Side-chain swaps in a minibinder for Peptidase S24

The target is Peptidase S24 from Cyclonatronum, possibly a single domain of the full protein.

Target sequence: MKPTVSRTVGDLVAVSEKLLKRGYHVRIKAGGQSMYPYLLNGDQLEVEPATLETLEPGDIVVFRRNQNLIAHRLHQVTGSGEHIRGLSIGDSGLSKDEMLTPDIVAGRVVARVRDGEEKPLRTPEAIRYGKRMVRLYPVPHFFAQLRLRFSQLLRRAGNLARKVSKS

Starting design: MLRLREVFYYSYDDDDLDKLRKKKERFRKRVMKIAEKVSPGYRIIVTLIKEKVKDKNGKLKNRVFLEMIVRKRKE

Structure prediction before any mutation:
């Protein structure tokens, strides 16, 4: 039985983690819908090194899960020293919350690049937004799921309208 | 602005995964070597993206894009 695609993703994760540990920023590609609408599939994320000691609730933490790097919002940091722990939750509510330990935390998202445009995410406005998402949990996540459904419906309707207009 | 860029392709059926790992490590080492010479007023951003693409014959391949950019810090 031959290995599949899952191990090739792990190779990029290992290199990214090594570079972050050396103090470099990395850019990785966002996949999936777990941070919708804040981060979209295909966004490039600039990540800086960070630890649970330097992260704050509201930050978008990058951590290792199996053979992937995951970007979710940090909701809580508890404990200290070796016993420090974080709680991360994706903005869209599509994923389970996750307990973070020091060994899996790789960094913090500081910018998003979408369609060639870079948007910094460490501005006072972005930080306030993140803190609101945490403070008001789970209400924003419920509405994010509804918004995602409507966005998908509108996309399908637009595709159908384009097909009709070409005839 | 200093930019180092590498693009390579591989297919699981055609390529040795060990060879791919070595290429990634060589890129990382080049980044580290350049980084030793970069002044504190600059930051280094490394882009690492893997995606599936189709070649001219429609065969699926993995495209790995590696890029280092040296950029002046703002503040």
């Amino acid at each position: 039985m031959k290995p599949t695609v899952s191990r090739t993703v792990g190779d990029l994760v290992a290199v990214s983690e090594k570079l972050l540990k050396r103090g470099y920023h990395v850019r990785i590609k966002a996949g999936g819908q777990s941070m919708y609408p804040y981060l979209l599939n295909g966004d490039q994320l600039e990540v800086e090194p960070a630890t649970l000691e330097t992260l704050e609730p509201g930050d978008i933490v990058v951590f290792r899960r199996n053979q992937n790097l995951i970007a979710h919002r940090l909701h809580q940091v508890t404990g200290s020293g070796e016993h420090i722990r974080g709680l991360s939750i994706g903005d869209s509510g599509l994923s389970k919350d996750e307990m973070l330990t020091p060994d899996i935390v790789a960094g913090r998202v500081v910018a998003r690049v979408r369609d060639g445009e870079e948007k910094p995410l460490r501005t006072p406005e972005a930080i306030r937004y993140g803190k609101r998402m945490v403070r008001l949990y789970p209400v924003p996540h419920f509405f994010a799921q509804l918004r995602l459904r409507f966005s998908q419906l509108l996309r399908r309707a637009g595709n159908l309208a384009r097909k009709v207009s070409k005839s | 602005m200093l930019r180092l860029r590498e693009v390579f392709y591989y297919s699981y059926d055609d390529d040795d995964l060990d060879k791919l790992r070595k290429k990634k490590e060589r890129f990382r080492k080049r980044v580290m070597k350049i980084a030793e010479k970069v002044s504190p007023g600059y930051r280094i951003i490394v882009t690492l993206i893997k995606e599936k693409v189709k070649d001219k014959n429609g065969k699926l391949k993995n495209r790995v894009f590696l890029e280092m950019i040296v950029r002046k810090r703002k503040e």

The starting design is a 75-residue minibinder with a helix and several strands, and it has no reliably modelled position on the target. All structures and binding effects described here are computational estimates that only experiments could confirm. Each variant is made from the current lead, initially the starting design, and compared with it. Swaps always refer to binder residues.

1. I44T is predicted to be deleterious. The swap puts a smaller, polar side chain in the binder's second strand. Neither version docks in a definite way, so no contact explains the difference.

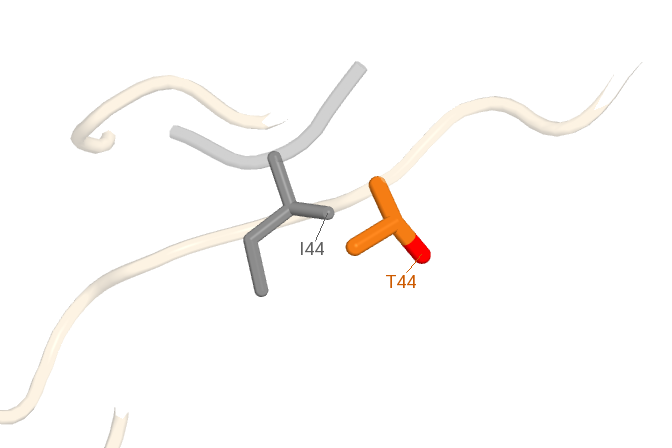
I44T, with the old binder laid onto the new pose, the old side chain gray and the new one orange; target residues, blue in the close-ups, are too distant to appear here. In every panel, a dashed line is a polar contact in that particular model; the text counts only contacts that most of the models share.

2. M32L + I44K underperforms in silico. The helix exchanges a flexible methionine for a branched leucine, and the second strand gains a positive charge. The binder's placement remains uncertain, and the effects of the two swaps cannot be separated.

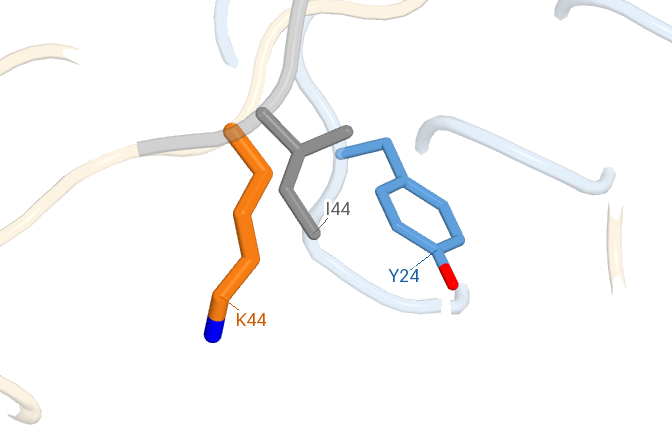
I44K, with target Y24.

3. With V46S + I49Y + K50R, predicted affinity is lower. All three swaps lie in the second strand, where serine is generally a poorer strand former than valine. That may matter, but there is no dependable interface against which to check it.

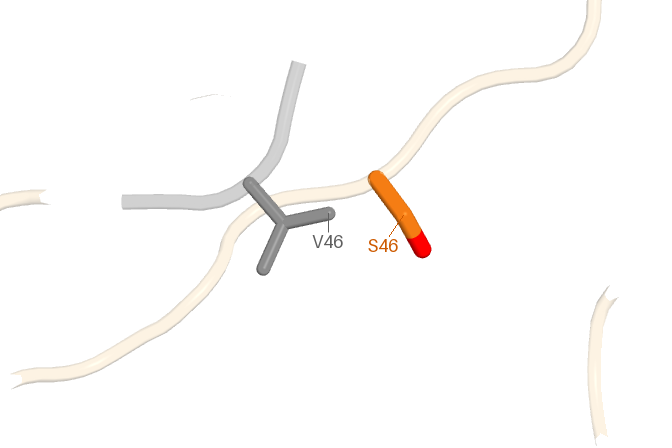
V46S, with the old binder laid onto the new pose and no target residue near enough to draw.

4. E25D + I44V is predicted to be roughly neutral. Each swap shortens a side chain by one carbon while keeping its character, acidic in the helix and hydrophobic in the second strand. Docking is still unresolved, and the starting design remains the current lead.

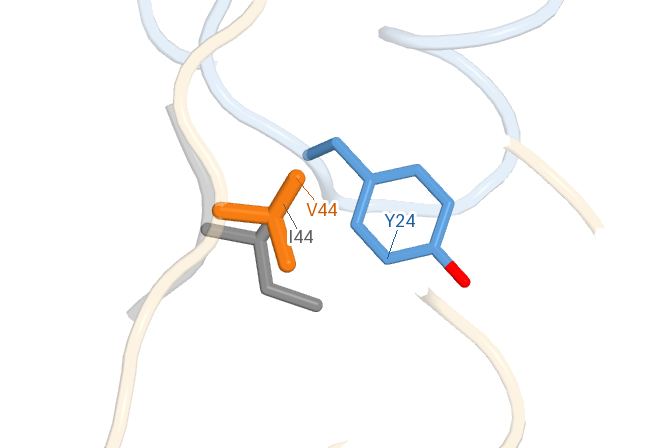
I44V, with target Y24.

5. K24Y + I45P + E51D is expected to be a weaker binder. The helix gains an aromatic ring, while the second strand receives a proline and a shorter acid. Proline lacks a backbone NH and often disrupts strands, although without a settled complex this is only a possible cause.

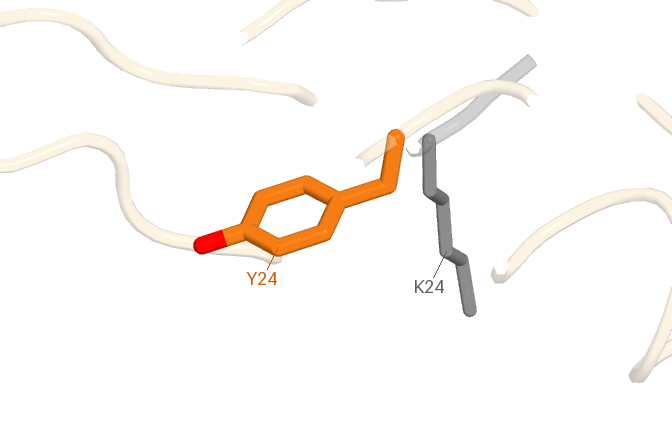
K24Y, with the old binder laid onto the new pose and no target residue within drawing range.

6. I49E + E51W is predicted to be deleterious. In effect, a negative charge moves two places along the second strand and a bulky indole takes its former place. No trustworthy contacts emerge to account for the result.

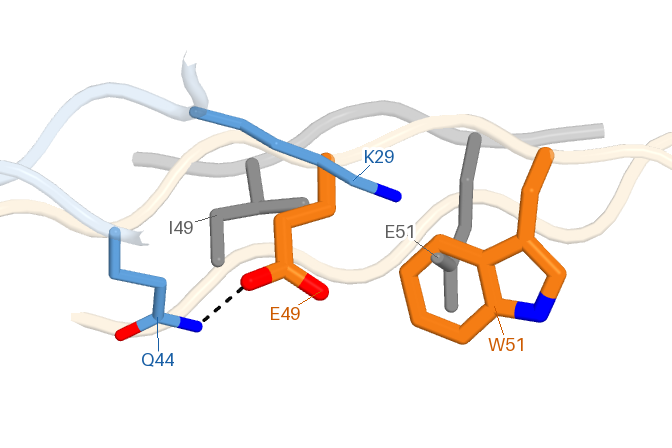
I49E + E51W, with target K29 and Q44.

7. Y12Q + E25Y + V46M underperforms in silico. The swaps fall in a loop, the helix and the second strand, respectively. The binder again finds no definite site, leaving the decline unexplained.

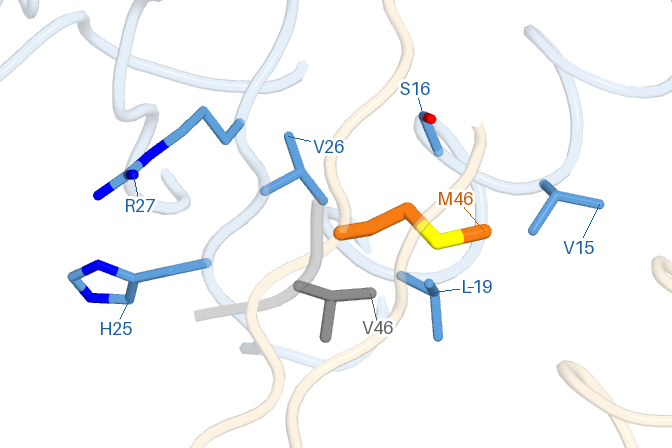
V46M, with target V15, S16, L19, H25, V26 and R27.

8. R28L + M32L + L48I is expected to be a stronger binder and becomes the current lead. A defined complex now appears. On the binder's helix, L28 rests against target L19, and L32 against target R22 and Y24. In the second strand, I48 meets L12, V15 and S16 of the target's helix, while its backbone hydrogen-bonds to that of target R27.

The binder thus covers a largely hydrophobic helix face and pairs with a neighbouring strand. Replacing a charged arginine with leucine plausibly suits the surface around target L19, but no swap is tested alone. M32L also appears in variant 2, with a different partner and the opposite outcome.

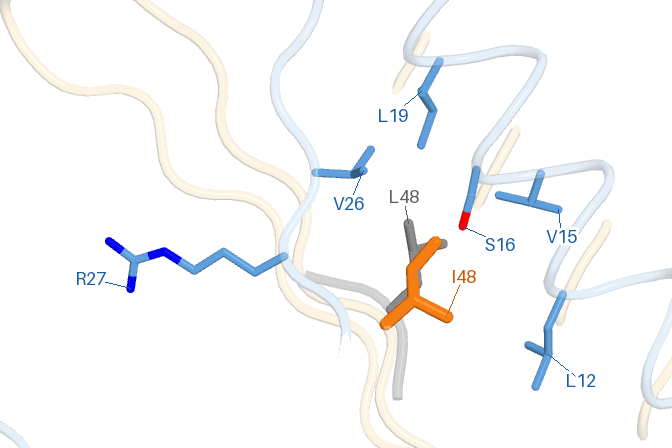
L48I, with target L12, V15, S16, L19, V26 and R27.

9. With E51W, the modelled interface deteriorates. In the current lead, E51 of the second strand forms a salt bridge with target K29. Tryptophan cannot supply that charge, and the binder loses its defined placement. Since this is the only swap, the result suggests that the ion pair helps to position the strand.

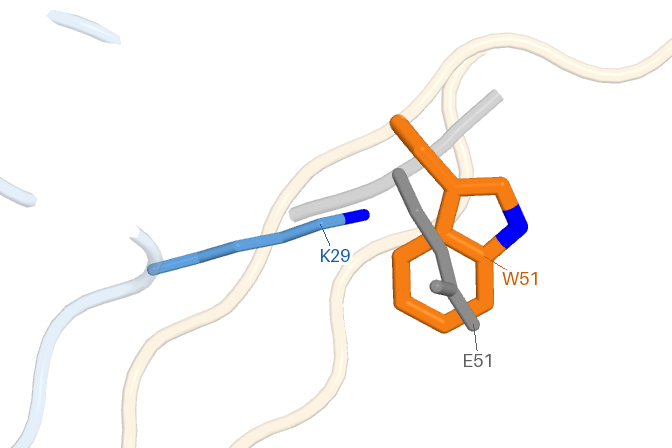
E51W, with target K29.

10. For L17V + I48E, predicted affinity is far lower. Before the swaps, L17 of the binder's helix contacts target T8, and binder I48 sits against target L12, V15 and S16. Afterwards, no reliable docking remains. The cost of burying a carboxylate in that mostly nonpolar patch is a likely cause, though the shorter side chain at binder position 17 may contribute.

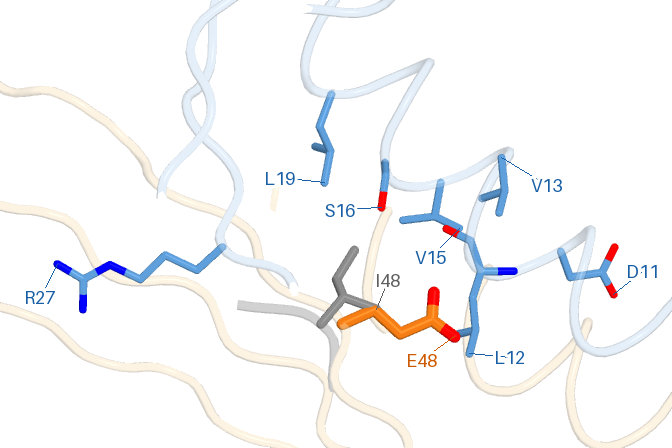
I48E, with the variant laid onto the earlier design's pose and target D11, L12, V13, V15, S16, L19 and R27 drawn.

11. L17M + D18N + V31W is predicted to be deleterious. In the current lead's helix, L17 meets target T8, D18 has no persistent partner, and V31 only grazes target L19. The variant's position on the target is uncertain. Tryptophan may be too large for the space between the helices, but its effect is not isolated.

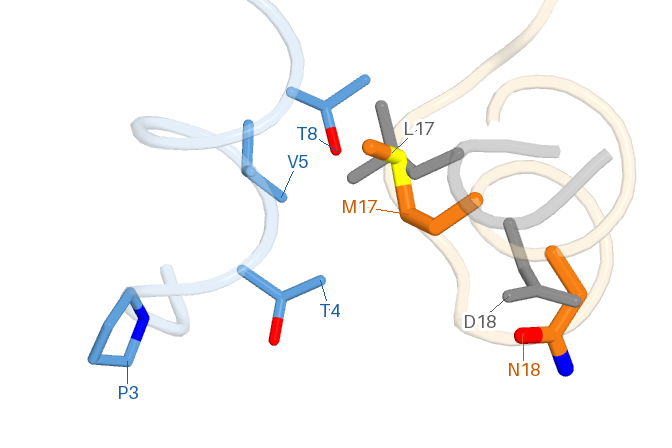
L17M + D18N, with target P3, T4, V5 and T8.

12. A35G outperforms the current lead in silico by a wide margin and replaces it. Alanine at this helix position lies against target Y24, whereas glycine hardly reaches the ring. Elsewhere, binder V31 gains contact with target Y24 and binder L28 with target K18. Binder R43 gives up a salt bridge to target E46 and forms a hydrogen bond to target H25.

Glycine usually destabilizes a helix, so the benefit is probably one of fit: removing a methyl group may let the rest of the helix settle against the target.

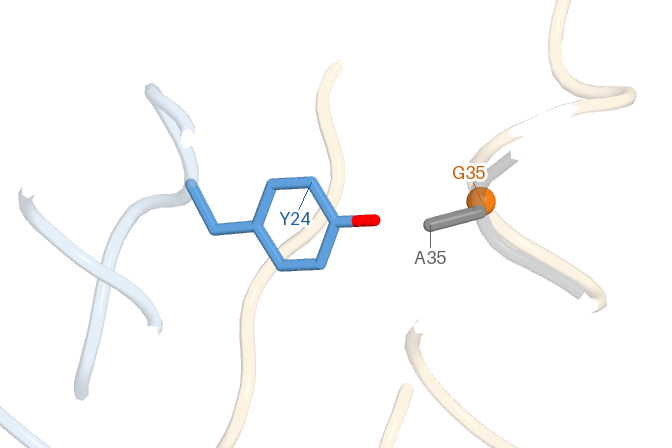
A35G, with target Y24.

13. K24I + R43E is predicted to be beneficial, and both swaps are carried forward. On the binder's helix, K24 contacts target D11, L12 and V15, with a salt bridge to D11; isoleucine keeps only the contact with L12. In the second strand, R43 touches and hydrogen-bonds to target H25, whereas glutamate sits near the like charge of target E46. Binder L28 also loses target K18, and binder R71 loses a salt bridge to target E118.

Isoleucine is a reasonable neighbour for a leucine, but these changes are mostly losses and do not explain the gain.

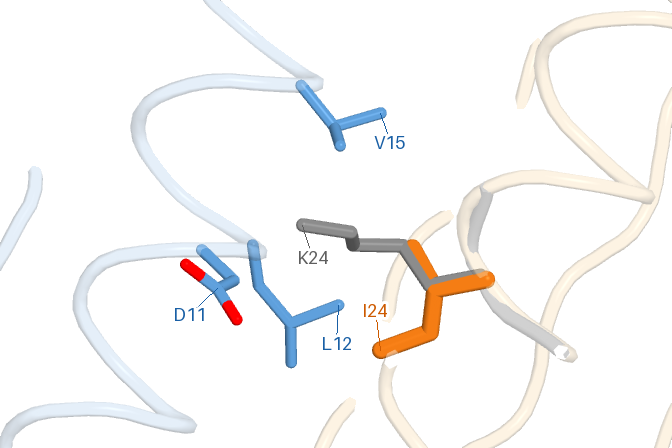
K24I, with target D11, L12 and V15.

14. G35I + V46S is expected to be a much weaker binder. Where glycine only brushes target Y24, isoleucine presses against both Y24 and L19. Binder S46 keeps the backbone hydrogen bonds to target H25 and R27 but lacks valine's contact with target L19. The binder shifts, and its L20, L28 and V31 lose their contacts with target T8, L19 and Y24, respectively.

Bulk at binder position 35 may wedge the helix away, which would agree with variant 12. The loss of a nonpolar side chain in the strand could also be responsible.

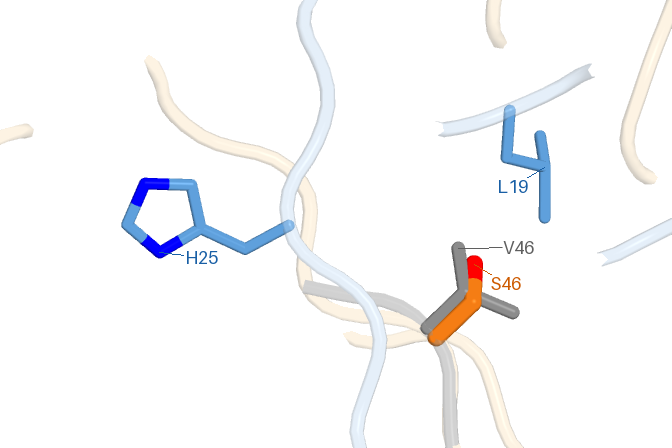
V46S, with target L19 and H25.

15. With D14P + I44K, the modelled interface improves, and this variant becomes the current lead. Binder position 14 has no lasting target contact as either residue. Lysine at binder position 44, like isoleucine, lies against target Y24 and pairs through its backbone with target H25. The new contacts arise nearby: binder V31 forms a backbone hydrogen bond to target Y24, and binder V46 reaches the same ring.

Proline may steady the start of the helix, and lysine's aliphatic stem can stand in for isoleucine. Neither can be credited alone, and I44K also occurs in the underperforming variant 2.

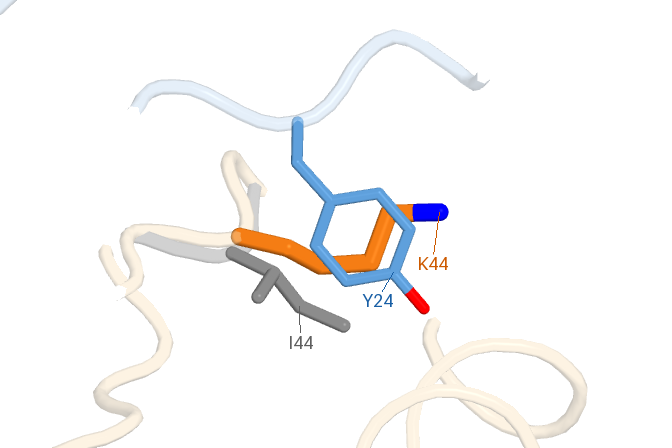
I44K, with target Y24.

16. L17F + L20M + K44D is predicted to be strongly deleterious. On the binder's helix, phenylalanine at 17 makes fuller contact with target T8 than leucine does, but methionine at 20 loses its predecessor's contact with that residue. Binder D44 retains both the contact with target Y24 and the backbone pairing with target H25.

These modest changes hardly explain so large a decline. Aspartate is a poor strand former and adds negative charge next to binder E43, either of which may play a part.

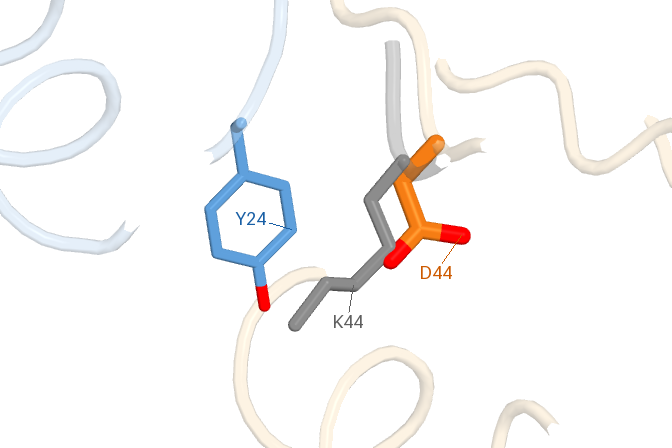
K44D, with target Y24.

The best design overall is variant 15, which carries D14P + K24I + R28L + M32L + A35G + R43E + I44K + L48I. It far outperforms the starting design in silico, and its interface is modelled with confidence.

Final design: MLRLREVFYYSYDPDDLDKLRKKIERFLKRVLKIGEKVSPGYEKIVTIIKEKVKDKNGKLKNRVFLEMIVRKRKE

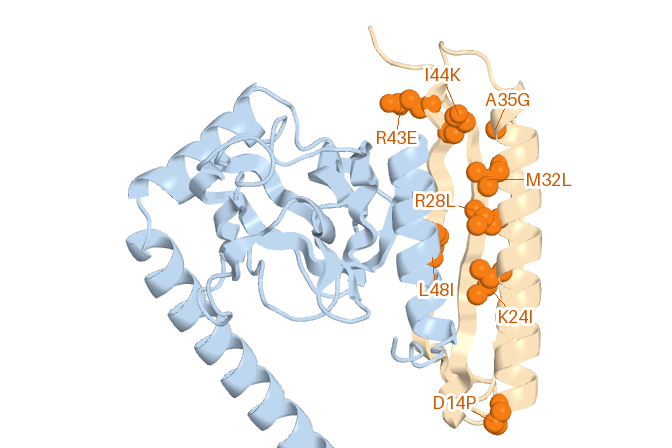
The whole final complex, with the target pale blue, the binder pale orange and the side chains that differ from the start as orange spheres.

For this target, the predictions favor a binder that pairs a strand with the backbone of target H25 and R27, here through binder positions 44, 46 and 48. Along that strand, they favor branched hydrophobic residues at 46 and 48, facing target L19 and L12, and a side chain with an aliphatic stem at 44, beside target Y24. Glutamate at binder position 51 complements target K29. Binder I45, T47, I49 and K50 extend the contact surface, while in the third strand V64 meets target L12 and R71 forms a salt bridge with target E46.

On the binder's helix, the predictions favor aliphatic residues at 20, 24, 28, 31 and 32, covering the target from T8 through L12, V15 and L19 to Y24, with glycine leaving room at 35. The preferences at binder positions 35 and 51 are the best supported, because each rests on a single swap in a docked design. Variants with several swaps argue, less directly, against bulky residues at 31 or 35, methionine at 20, serine at 46, and acidic residues at 44 or 48.